# Antibody Fv substitutions against Archaeoglobus UPF0235 protein AFULGI_00023410

Target, AFULGI_00023410: MAKVEDAVREAKDGALISVHVSPGSKEVSFSYDEWRRAVEVRIRSPAKEGKANRELLGIFRQIFGEVELVSGEKSRSKVLKVKGSKEEAVEKLRGLIEGR

Starting Fv: VH: EVQLVQSGAEVKKPGESLKISCKGSGYTSRVYLIGWVRQMPGKGLEWMGDILVILSHVYYSEKFKVQVTISADKSISTAYLQWSSLKASDTAMYYCARVVDFTGPYYDYWGQGTLVTVSS VL: DIVMTQTPLSLSVTPGQPASISCRSSQSIVRSFGVSELHWYLQKPGQSPQLLIYEASNRYEGVPDRFSGSGSGTDFTLKISRVEAEDVGVYYCMQYLFITRTFGQGTKVEIK

Predicted structure:
Amino acid sequence: MAKVEDAVREAKDGALISVHVSPGSKEVSFSYDEWRRAVEVRIRSPAKEGKANRELLGIFRQIFGEVELVSGEKSRSKVLKVKGSKEEAVEKLRGLIEGR
Amino acid sequence: EVQLVQSGAEVKKPGESLKISCKGSGYTSRVYLIGWVRQMPGKGLEWMGDILVILSHVYYSEKFKVQVTISADKSISTAYLQWSSLKASDTAMYYCARVVDFTGPYYDYWGQGTLVTVSS
Amino acid sequence: DIVMTQTPLSLSVTPGQPASISCRSSQSIVRSFGVSELHWYLQKPGQSPQLLIYEASNRYEGVPDRFSGSGSGTDFTLKISRVEAEDVGVYYCMQYLFITRTFGQGTKVEIK
Repeated sequence: MAKVEDAVREAKDGALISVHVSPGSKEVSFSYDEWRRAVEVRIRSPAKEGKANRELLGIFRQIFGEVELVSGEKSRSKVLKVKGSKEEAVEKLRGLIEGR
Repeated sequence: EVQLVQSGAEVKKPGESLKISCKGSGYTSRVYLIGWVRQMPGKGLEWMGDILVILSHVYYSEKFKVQVTISADKSISTAYLQWSSLKASDTAMYYCARVVDFTGPYYDYWGQGTLVTVSS
Repeated sequence: DIVMTQTPLSLSVTPGQPASISCRSSQSIVRSFGVSELHWYLQKPGQSPQLLIYEASNRYEGVPDRFSGSGSGTDFTLKISRVEAEDVGVYYCMQYLFITRTFGQGTKVEIK
């Protein structure tokens, strides 16, 4: 079975995280999508006019400090670049998913 | 409704330890930040740090990073601010505050404050 | 470090008259999508701070419409169109650009 590590790749000066966004949710939450090998992030914003992207980036900024949307601007499947090592990112993501 | 209730006022002597608390209720999300803010007598607000409670991960102000310990117990929705050895200059009001809507980087709910007095 | 500078530091206002408070950051506090990470708080005498304006110009729920915020980049303004007795207190701006938060020095508003 795929692990949350499979959603994270080492990058120069950071880590890349594969994310699948579920907009329009009642609350913010995190889970792991084994089929996509991505972190499932439920957010409150509707999927309109960049509102979902803004909320997603705001959430990750508070967790990781700095974040950049690398790909998927118009897609629910996105790649985010965060500061820190792959190991740090995996540790934080595992804590978010398991602490649900 | 969200509420943050802080522990009561403290009168301490220099060199003593102290741990004050901030208990939250009415939360709709398990992913939230609690910040601590100092206000010295007659002075403005100073940010001390935030804790991401679900991870117990702390973002310290550089000024306060070695002076205090910020922690939390998520099972009782409580954040803590702790000194190992108080100084007279630690006399201040201490507020906790929460970012409830994880999308906004601002404090929307504040505790009532805990007055800490440190004098010989 | 991003320094937030408020002017004036003290303001004495006749009831019913307007008030204006300036907040200036030492560097731009605008993030992606043009959002300024500038927030305004009021601390009434003997009370905890309360949020008034978030992201430069949005009134928080329950805040009267006589309060308005404006500005972008480094220069921000809080306006009270008609000051009431309940508006007395110290107003703070706060920035949040990169995990850290910085408050302005505060502006004390009093009734003349």

The site centred on the target's helical stretches from Asn53 to Ile63 and from Lys92 to Gly99. Heavy-chain Leu52, Ile54 and Leu55 covered a hydrophobic patch around target Ile63 and Leu96, while the light chain faced target Arg54 and Arg61. Numbering is sequential along each chain.

All structures and outcomes here were computed, and none was confirmed by experiment. Each trial was compared with the current lead, initially the starting Fv.

## Trial 1: heavy-chain D101E / light-chain L97V

This pair was predicted to be neutral and was not kept. The longer heavy-chain Glu101 formed a salt bridge with target Arg44, which aspartate had only grazed. Light-chain residues 97 and 33 lost contact with target Arg61 and Asn53, respectively, perhaps offsetting that gain.

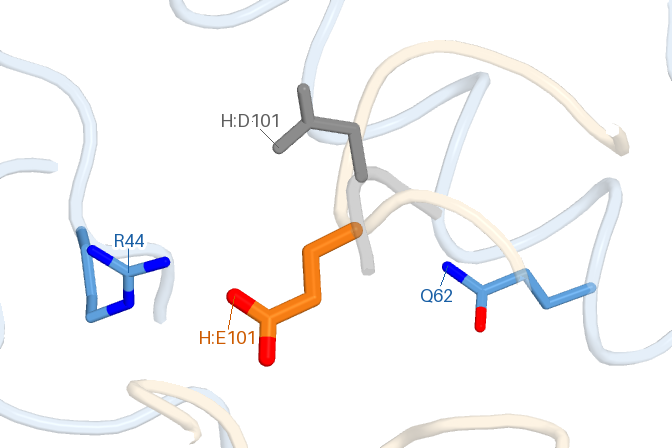
Heavy-chain D101E near target Arg44 and Gln62, with the old binder overlaid on the new pose (old side chain gray, new orange, target blue). Dashes in these pictures mark polar contacts in a single prediction; some don't hold up in repeat predictions, and the text doesn't count them.

## Trial 2: heavy-chain L55W/G104D

These substitutions were predicted to destabilize the complex. Heavy-chain Leu55 had rested against target Lys92, Gly95 and Leu96, while Gly104 had no consistent partner. Tryptophan may be too bulky there, but the variant could not be placed reliably.

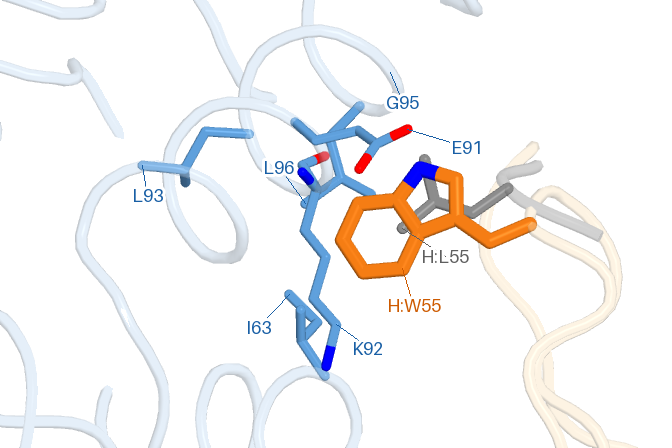
Heavy-chain L55W near target Ile63, Lys92, Gly95 and Leu96.

## Trial 3: heavy-chain T103A / light-chain I99L

The pair was predicted to be beneficial and became the current lead. Heavy-chain residue 103 made no lasting contact in either form, and light-chain Leu99 lay against target Gly65 as isoleucine had. The contacts did not explain the gain.

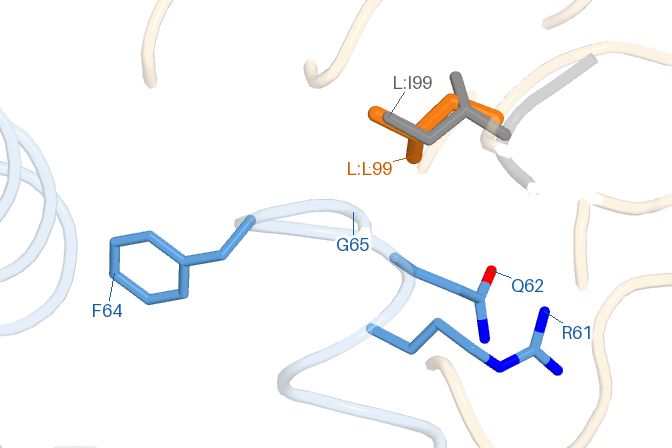
Light-chain I99L near target Arg61, Gln62, Phe64 and Gly65.

## Trial 4: heavy-chain T28K/I54W

The predicted effect was deleterious. Heavy-chain Thr28 had brushed target Glu27, whereas lysine put a positive charge beside target Arg44. Heavy-chain Trp54 retained isoleucine's contacts with target Leu96 and Gly99. Either repulsion or added bulk could have been responsible.

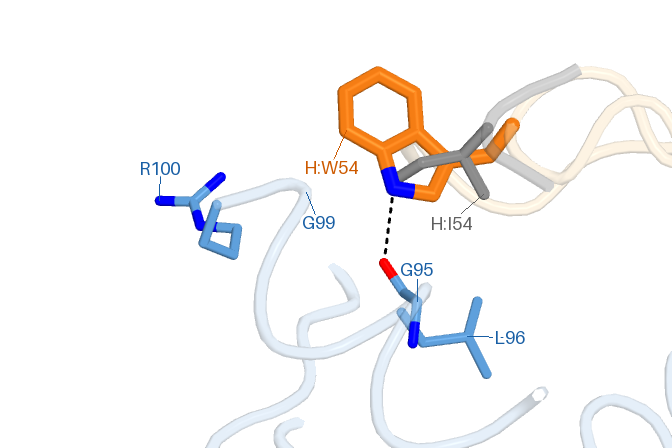
Heavy-chain I54W near target Gly95, Leu96, Gly99 and Arg100.

## Trial 5: heavy-chain L55D / light-chain F98H

This combination was predicted to be strongly deleterious and gave no dependable pose. Aspartate probably suited the nonpolar seat of heavy-chain Leu55 poorly, since burying a charge is costly. Light-chain Phe98, previously against target Glu66, changed too, so the cause was not isolated.

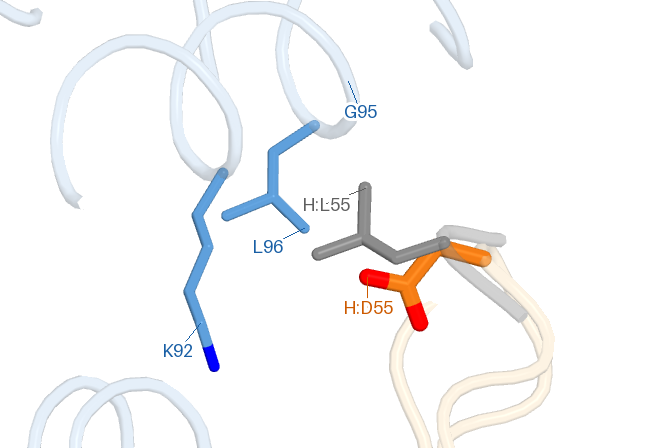
Heavy-chain L55D near target Lys92, Gly95 and Leu96.

## Trial 6: heavy-chain Y59W / light-chain F98M

Together these were predicted to destabilize the complex severely, leaving its geometry uncertain. Heavy-chain Tyr59 had hydrogen-bonded to the backbone of target Gln62 and Ile63. Tryptophan is larger and lacks the hydroxyl, which may have mattered more than replacing the light-chain ring beside target Glu66.

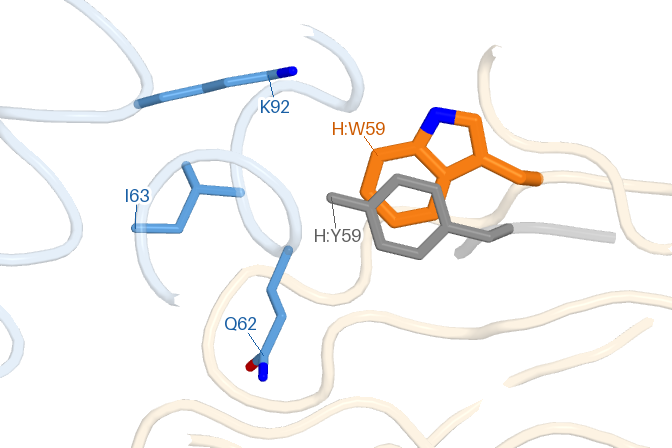
Heavy-chain Y59W near target Gln62, Ile63 and Lys92.

## Trial 7: heavy-chain L33N / light-chain F33A

A large deleterious effect was predicted. Heavy-chain Leu33 had leaned on target Gln62, and light-chain Phe33 on target Leu57. Both substitutions removed nonpolar surface, a plausible cause, although no trustworthy pose was available to check it.

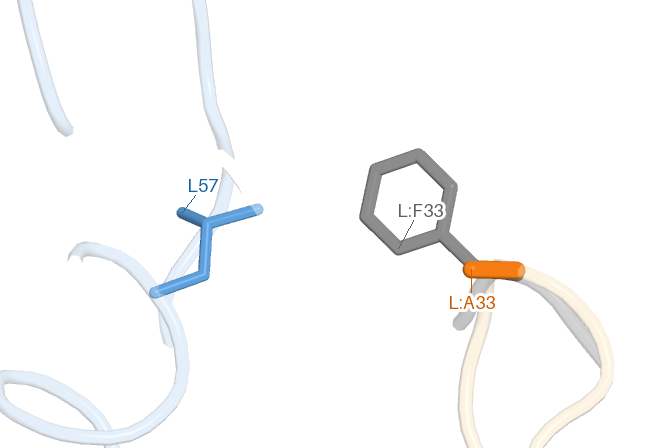
Light-chain F33A near target Leu57, with the variant overlaid on the earlier pose.

## Trial 8: heavy-chain H57T / light-chain R31D

The prediction was neutral, so the current lead stayed. Light-chain Arg31 had sat against the like-charged target Arg61, while aspartate formed a salt bridge with target Arg54. Possibly cancelling this, light-chain Glu37 lost its bridge to target Arg61. Heavy-chain residue 57 gave up only a marginal contact with target Lys92.

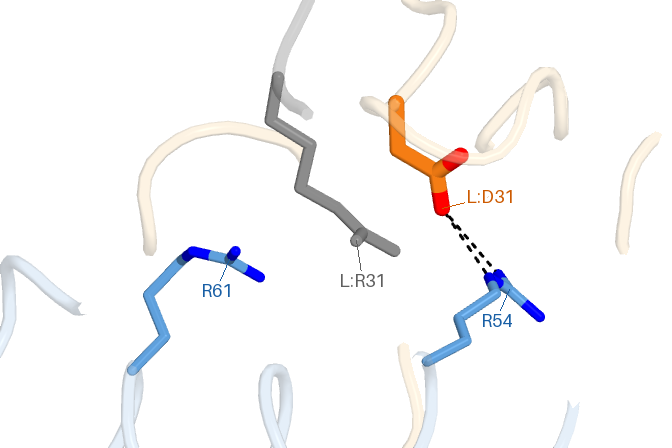
Light-chain R31D near target Arg54 and Arg61.

## Trial 9: heavy-chain L33N/L55E

These changes were predicted to be highly destabilizing, and no reliable arrangement emerged. Two leucines that had covered target Gln62 and the Leu96 patch became polar. Glutamate likely faced the same burial cost as aspartate, though L33N may have contributed.

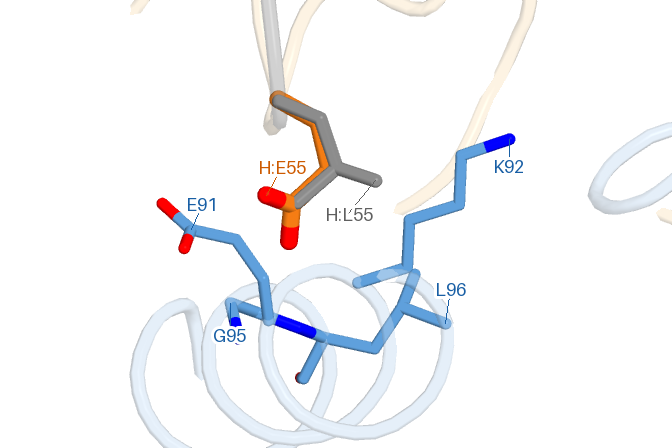
Heavy-chain L55E near target Glu91, Lys92, Gly95 and Leu96, overlaid on the earlier pose.

## Trial 10: heavy-chain S29F/L55F

The pair was predicted to be strongly deleterious, with the new contacts unresolved. Heavy-chain Ser29 had skimmed target Glu27 and Val28. Phenylalanine kept heavy-chain position 55 hydrophobic, so the likelier problem was fitting a large ring at one or both sites.

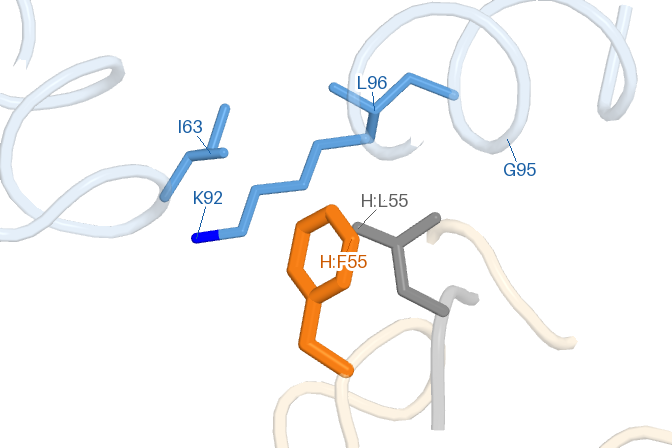
Heavy-chain L55F near target Ile63, Lys92, Gly95 and Leu96.

## Trial 11: light-chain Y96F/F98V

This variant was predicted to be neutral and was set aside. Light-chain Phe96 touched target Arg61 more lightly than tyrosine had, and light-chain Val98 preserved the contact with target Glu66. Neither the lost hydroxyl nor the lost ring seemed essential in this background.

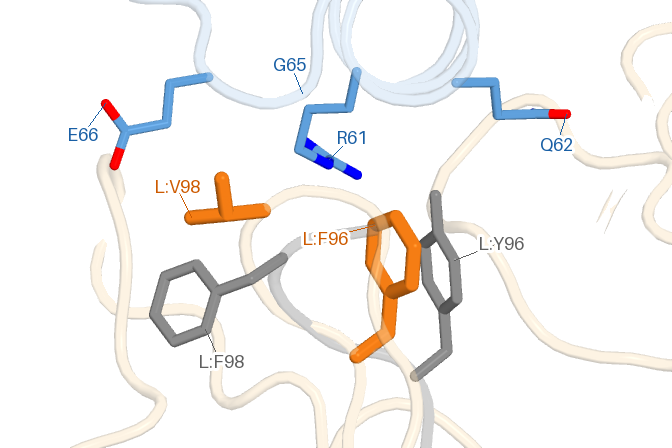
Light-chain Y96F/F98V near target Arg61, Gln62, Gly65 and Glu66.

## Trial 12: heavy-chain L52M/P105Y

These substitutions were predicted to destabilize the complex greatly. Heavy-chain Leu52 had packed against target Ile63, and heavy-chain Pro105 had just reached target Arg61 and Gln62. Tyrosine may have crowded that helix, or flexible methionine fitted less well, but the pose was too uncertain to tell.

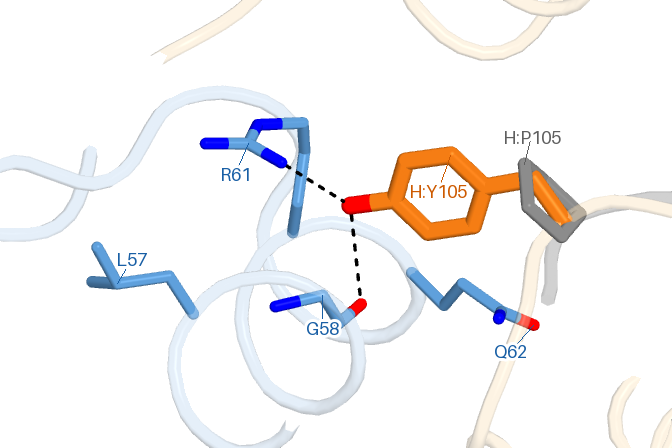
Heavy-chain P105Y near target Leu57, Gly58, Arg61 and Gln62.

## Trial 13: heavy-chain T28K/L33N

This pairing was predicted to be deleterious. Heavy-chain Lys28 grazed target Glu27, as threonine had, and also Arg44. Heavy-chain Asn33 kept little of leucine's contact with target Gln62. Every variant carrying L33N fared worse, suggesting that this packing mattered, although it was never tested alone.

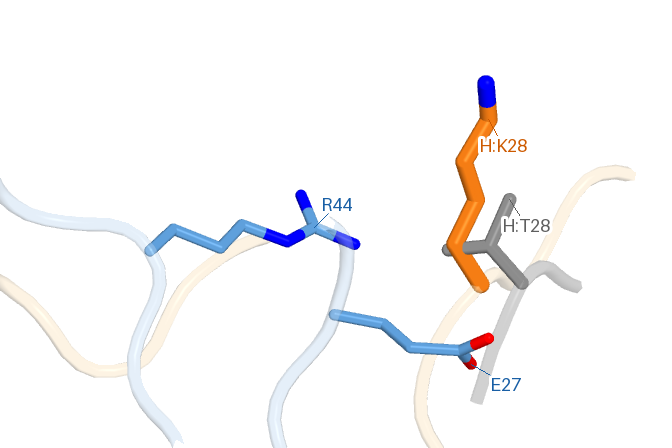
Heavy-chain T28K near target Glu27 and Arg44.

## Trial 14: heavy-chain H57I / light-chain F98N

The predicted effect was neutral, and neither substitution was carried forward from this trial. Heavy-chain Ile57 met target Lys92 more fully than histidine had, while light-chain residue 98 let go of target Glu66. The changes may have balanced, or both been minor.

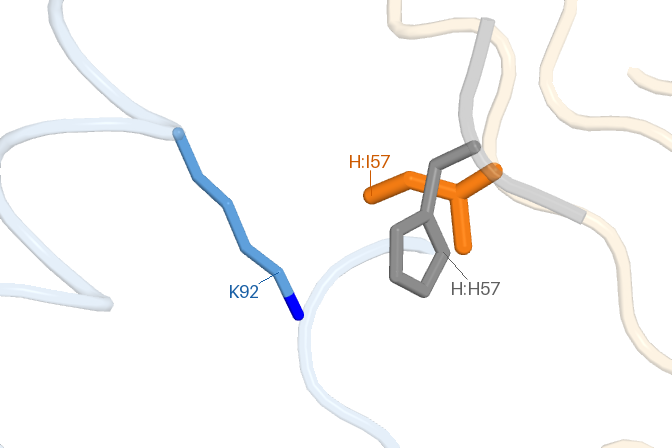
Heavy-chain H57I near target Lys92.

## Trial 15: heavy-chain P105Q / light-chain E37V

This pair was predicted to stabilize the complex greatly and became the current lead. Where proline had made only glancing contact, heavy-chain Gln105 hydrogen-bonded to target Gln62 and the backbone of Gly58. Heavy-chain Phe102 also settled against target Gly58.

Light-chain Val37 gave up the salt bridge to target Arg61, and several other contacts shifted. Glutamine's amide, which can both donate and accept hydrogen bonds, plausibly drove the gain, but neither substitution was isolated.

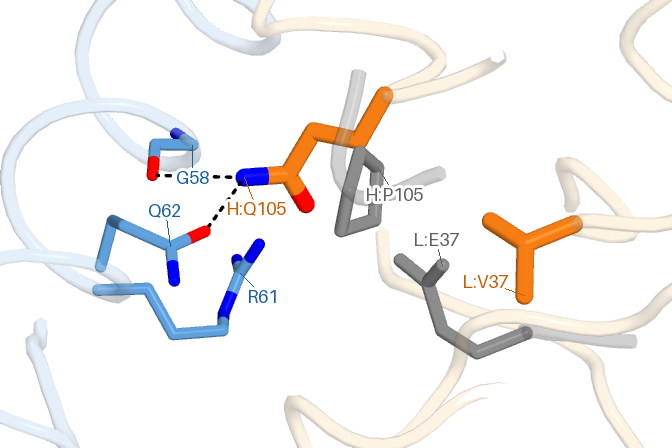
Heavy-chain P105Q and light-chain E37V near target Gly58, Arg61 and Gln62.

## Trial 16: heavy-chain V31P/F102W

The prediction was strongly deleterious. Heavy-chain Pro31 lost valine's packing with target Val28 and Phe30. Heavy-chain Trp102 kept target Ile59 and reached Val28, but left Gly58 and Gln62. The larger ring apparently fitted the helix less well, though either loss could have dominated.

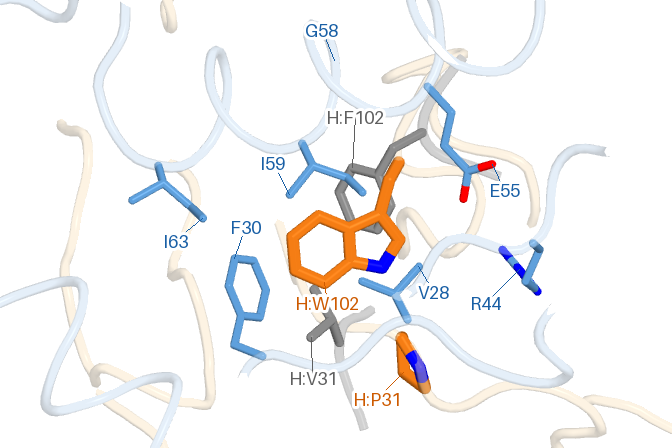
Heavy-chain V31P/F102W near target Val28, Phe30, Gly58 and Ile59.

## Trial 17: heavy-chain H57I / light-chain R31D

The combination was predicted to be beneficial and became the current lead. Heavy-chain residue 57 moved from target Lys92 to the hydrophobic Ile63, joined there by heavy-chain Leu52. Light-chain residue 31 again traded a like-charge contact with target Arg61 for a salt bridge with Arg54.

Both substitutions had appeared in neutral pairs, so context may have mattered: this time there was no light-chain Glu37 bridge to lose.

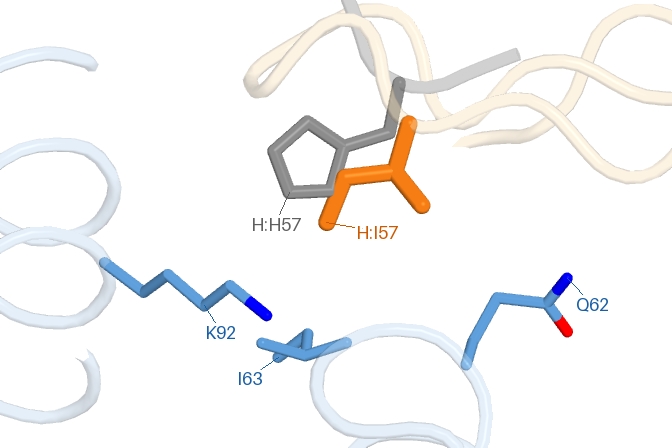
Heavy-chain H57I near target Gln62, Ile63 and Lys92.

## Trial 18: heavy-chain V31I / light-chain F98G

These changes were predicted to be neutral and were not kept. Heavy-chain Ile31 retained target Val28 and Phe30 and added Leu96, without evident benefit. Light-chain residue 98 had no stable contact before or after.

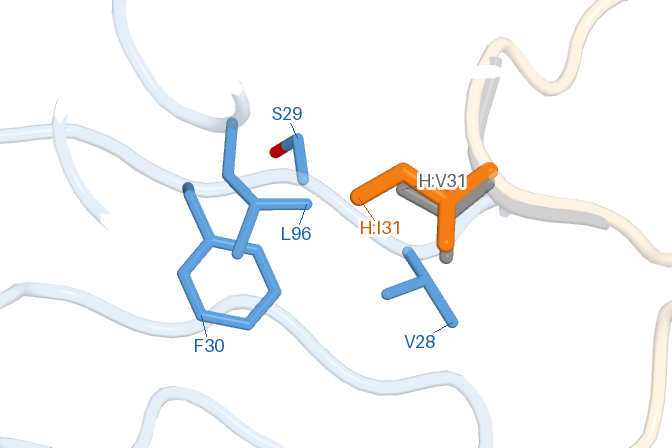
Heavy-chain V31I near target Val28, Ser29, Phe30 and Leu96.

## What the target wants from a binder

The best design came from trial 17 and was predicted to form a far more stable complex than the start. It carried heavy-chain H57I/T103A/P105Q and light-chain R31D/E37V/I99L.

Final Fv: VH: EVQLVQSGAEVKKPGESLKISCKGSGYTSRVYLIGWVRQMPGKGLEWMGDILVILSIVYYSEKFKVQVTISADKSISTAYLQWSSLKASDTAMYYCARVVDFAGQYYDYWGQGTLVTVSS VL: DIVMTQTPLSLSVTPGQPASISCRSSQSIVDSFGVSVLHWYLQKPGQSPQLLIYEASNRYEGVPDRFSGSGSGTDFTLKISRVEAEDVGVYYCMQYLFLTRTFGQGTKVEIK

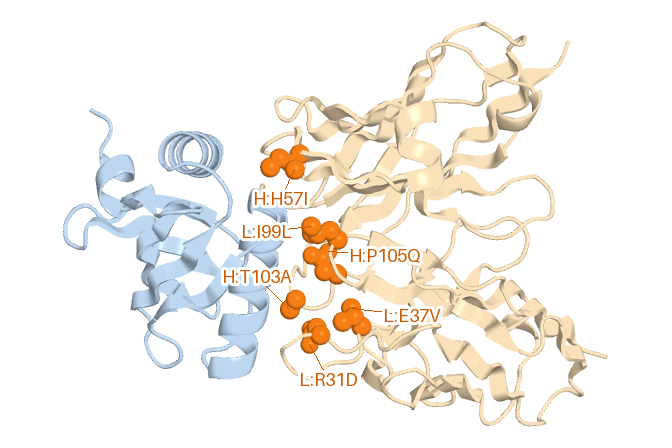
The final complex, with the target pale blue, the binder pale orange and the changed side chains as orange spheres.

The predictions favored aliphatic side chains at heavy-chain 52, 54, 55 and 57 over target Ile63 and Leu96, and valine or isoleucine at heavy-chain 31 against target Val28 and Phe30. Around target Gln62, they favored packing from heavy-chain Leu33 and Phe102 with hydrogen bonds from heavy-chain Tyr59 and Gln105. Target Arg54 suited acidic partners, light-chain Asp31 and Glu55, with light-chain Phe33 alongside. Light-chain 98 tolerated several replacements.

Since substitutions came in pairs, individual preferences remain inferences. The predictions argued against charged or aromatic residues at heavy-chain 55, larger rings at heavy-chain 54, 59, 102 and 105, lysine at heavy-chain 28, and removing nonpolar contact at heavy-chain 31 or position 33 of either chain.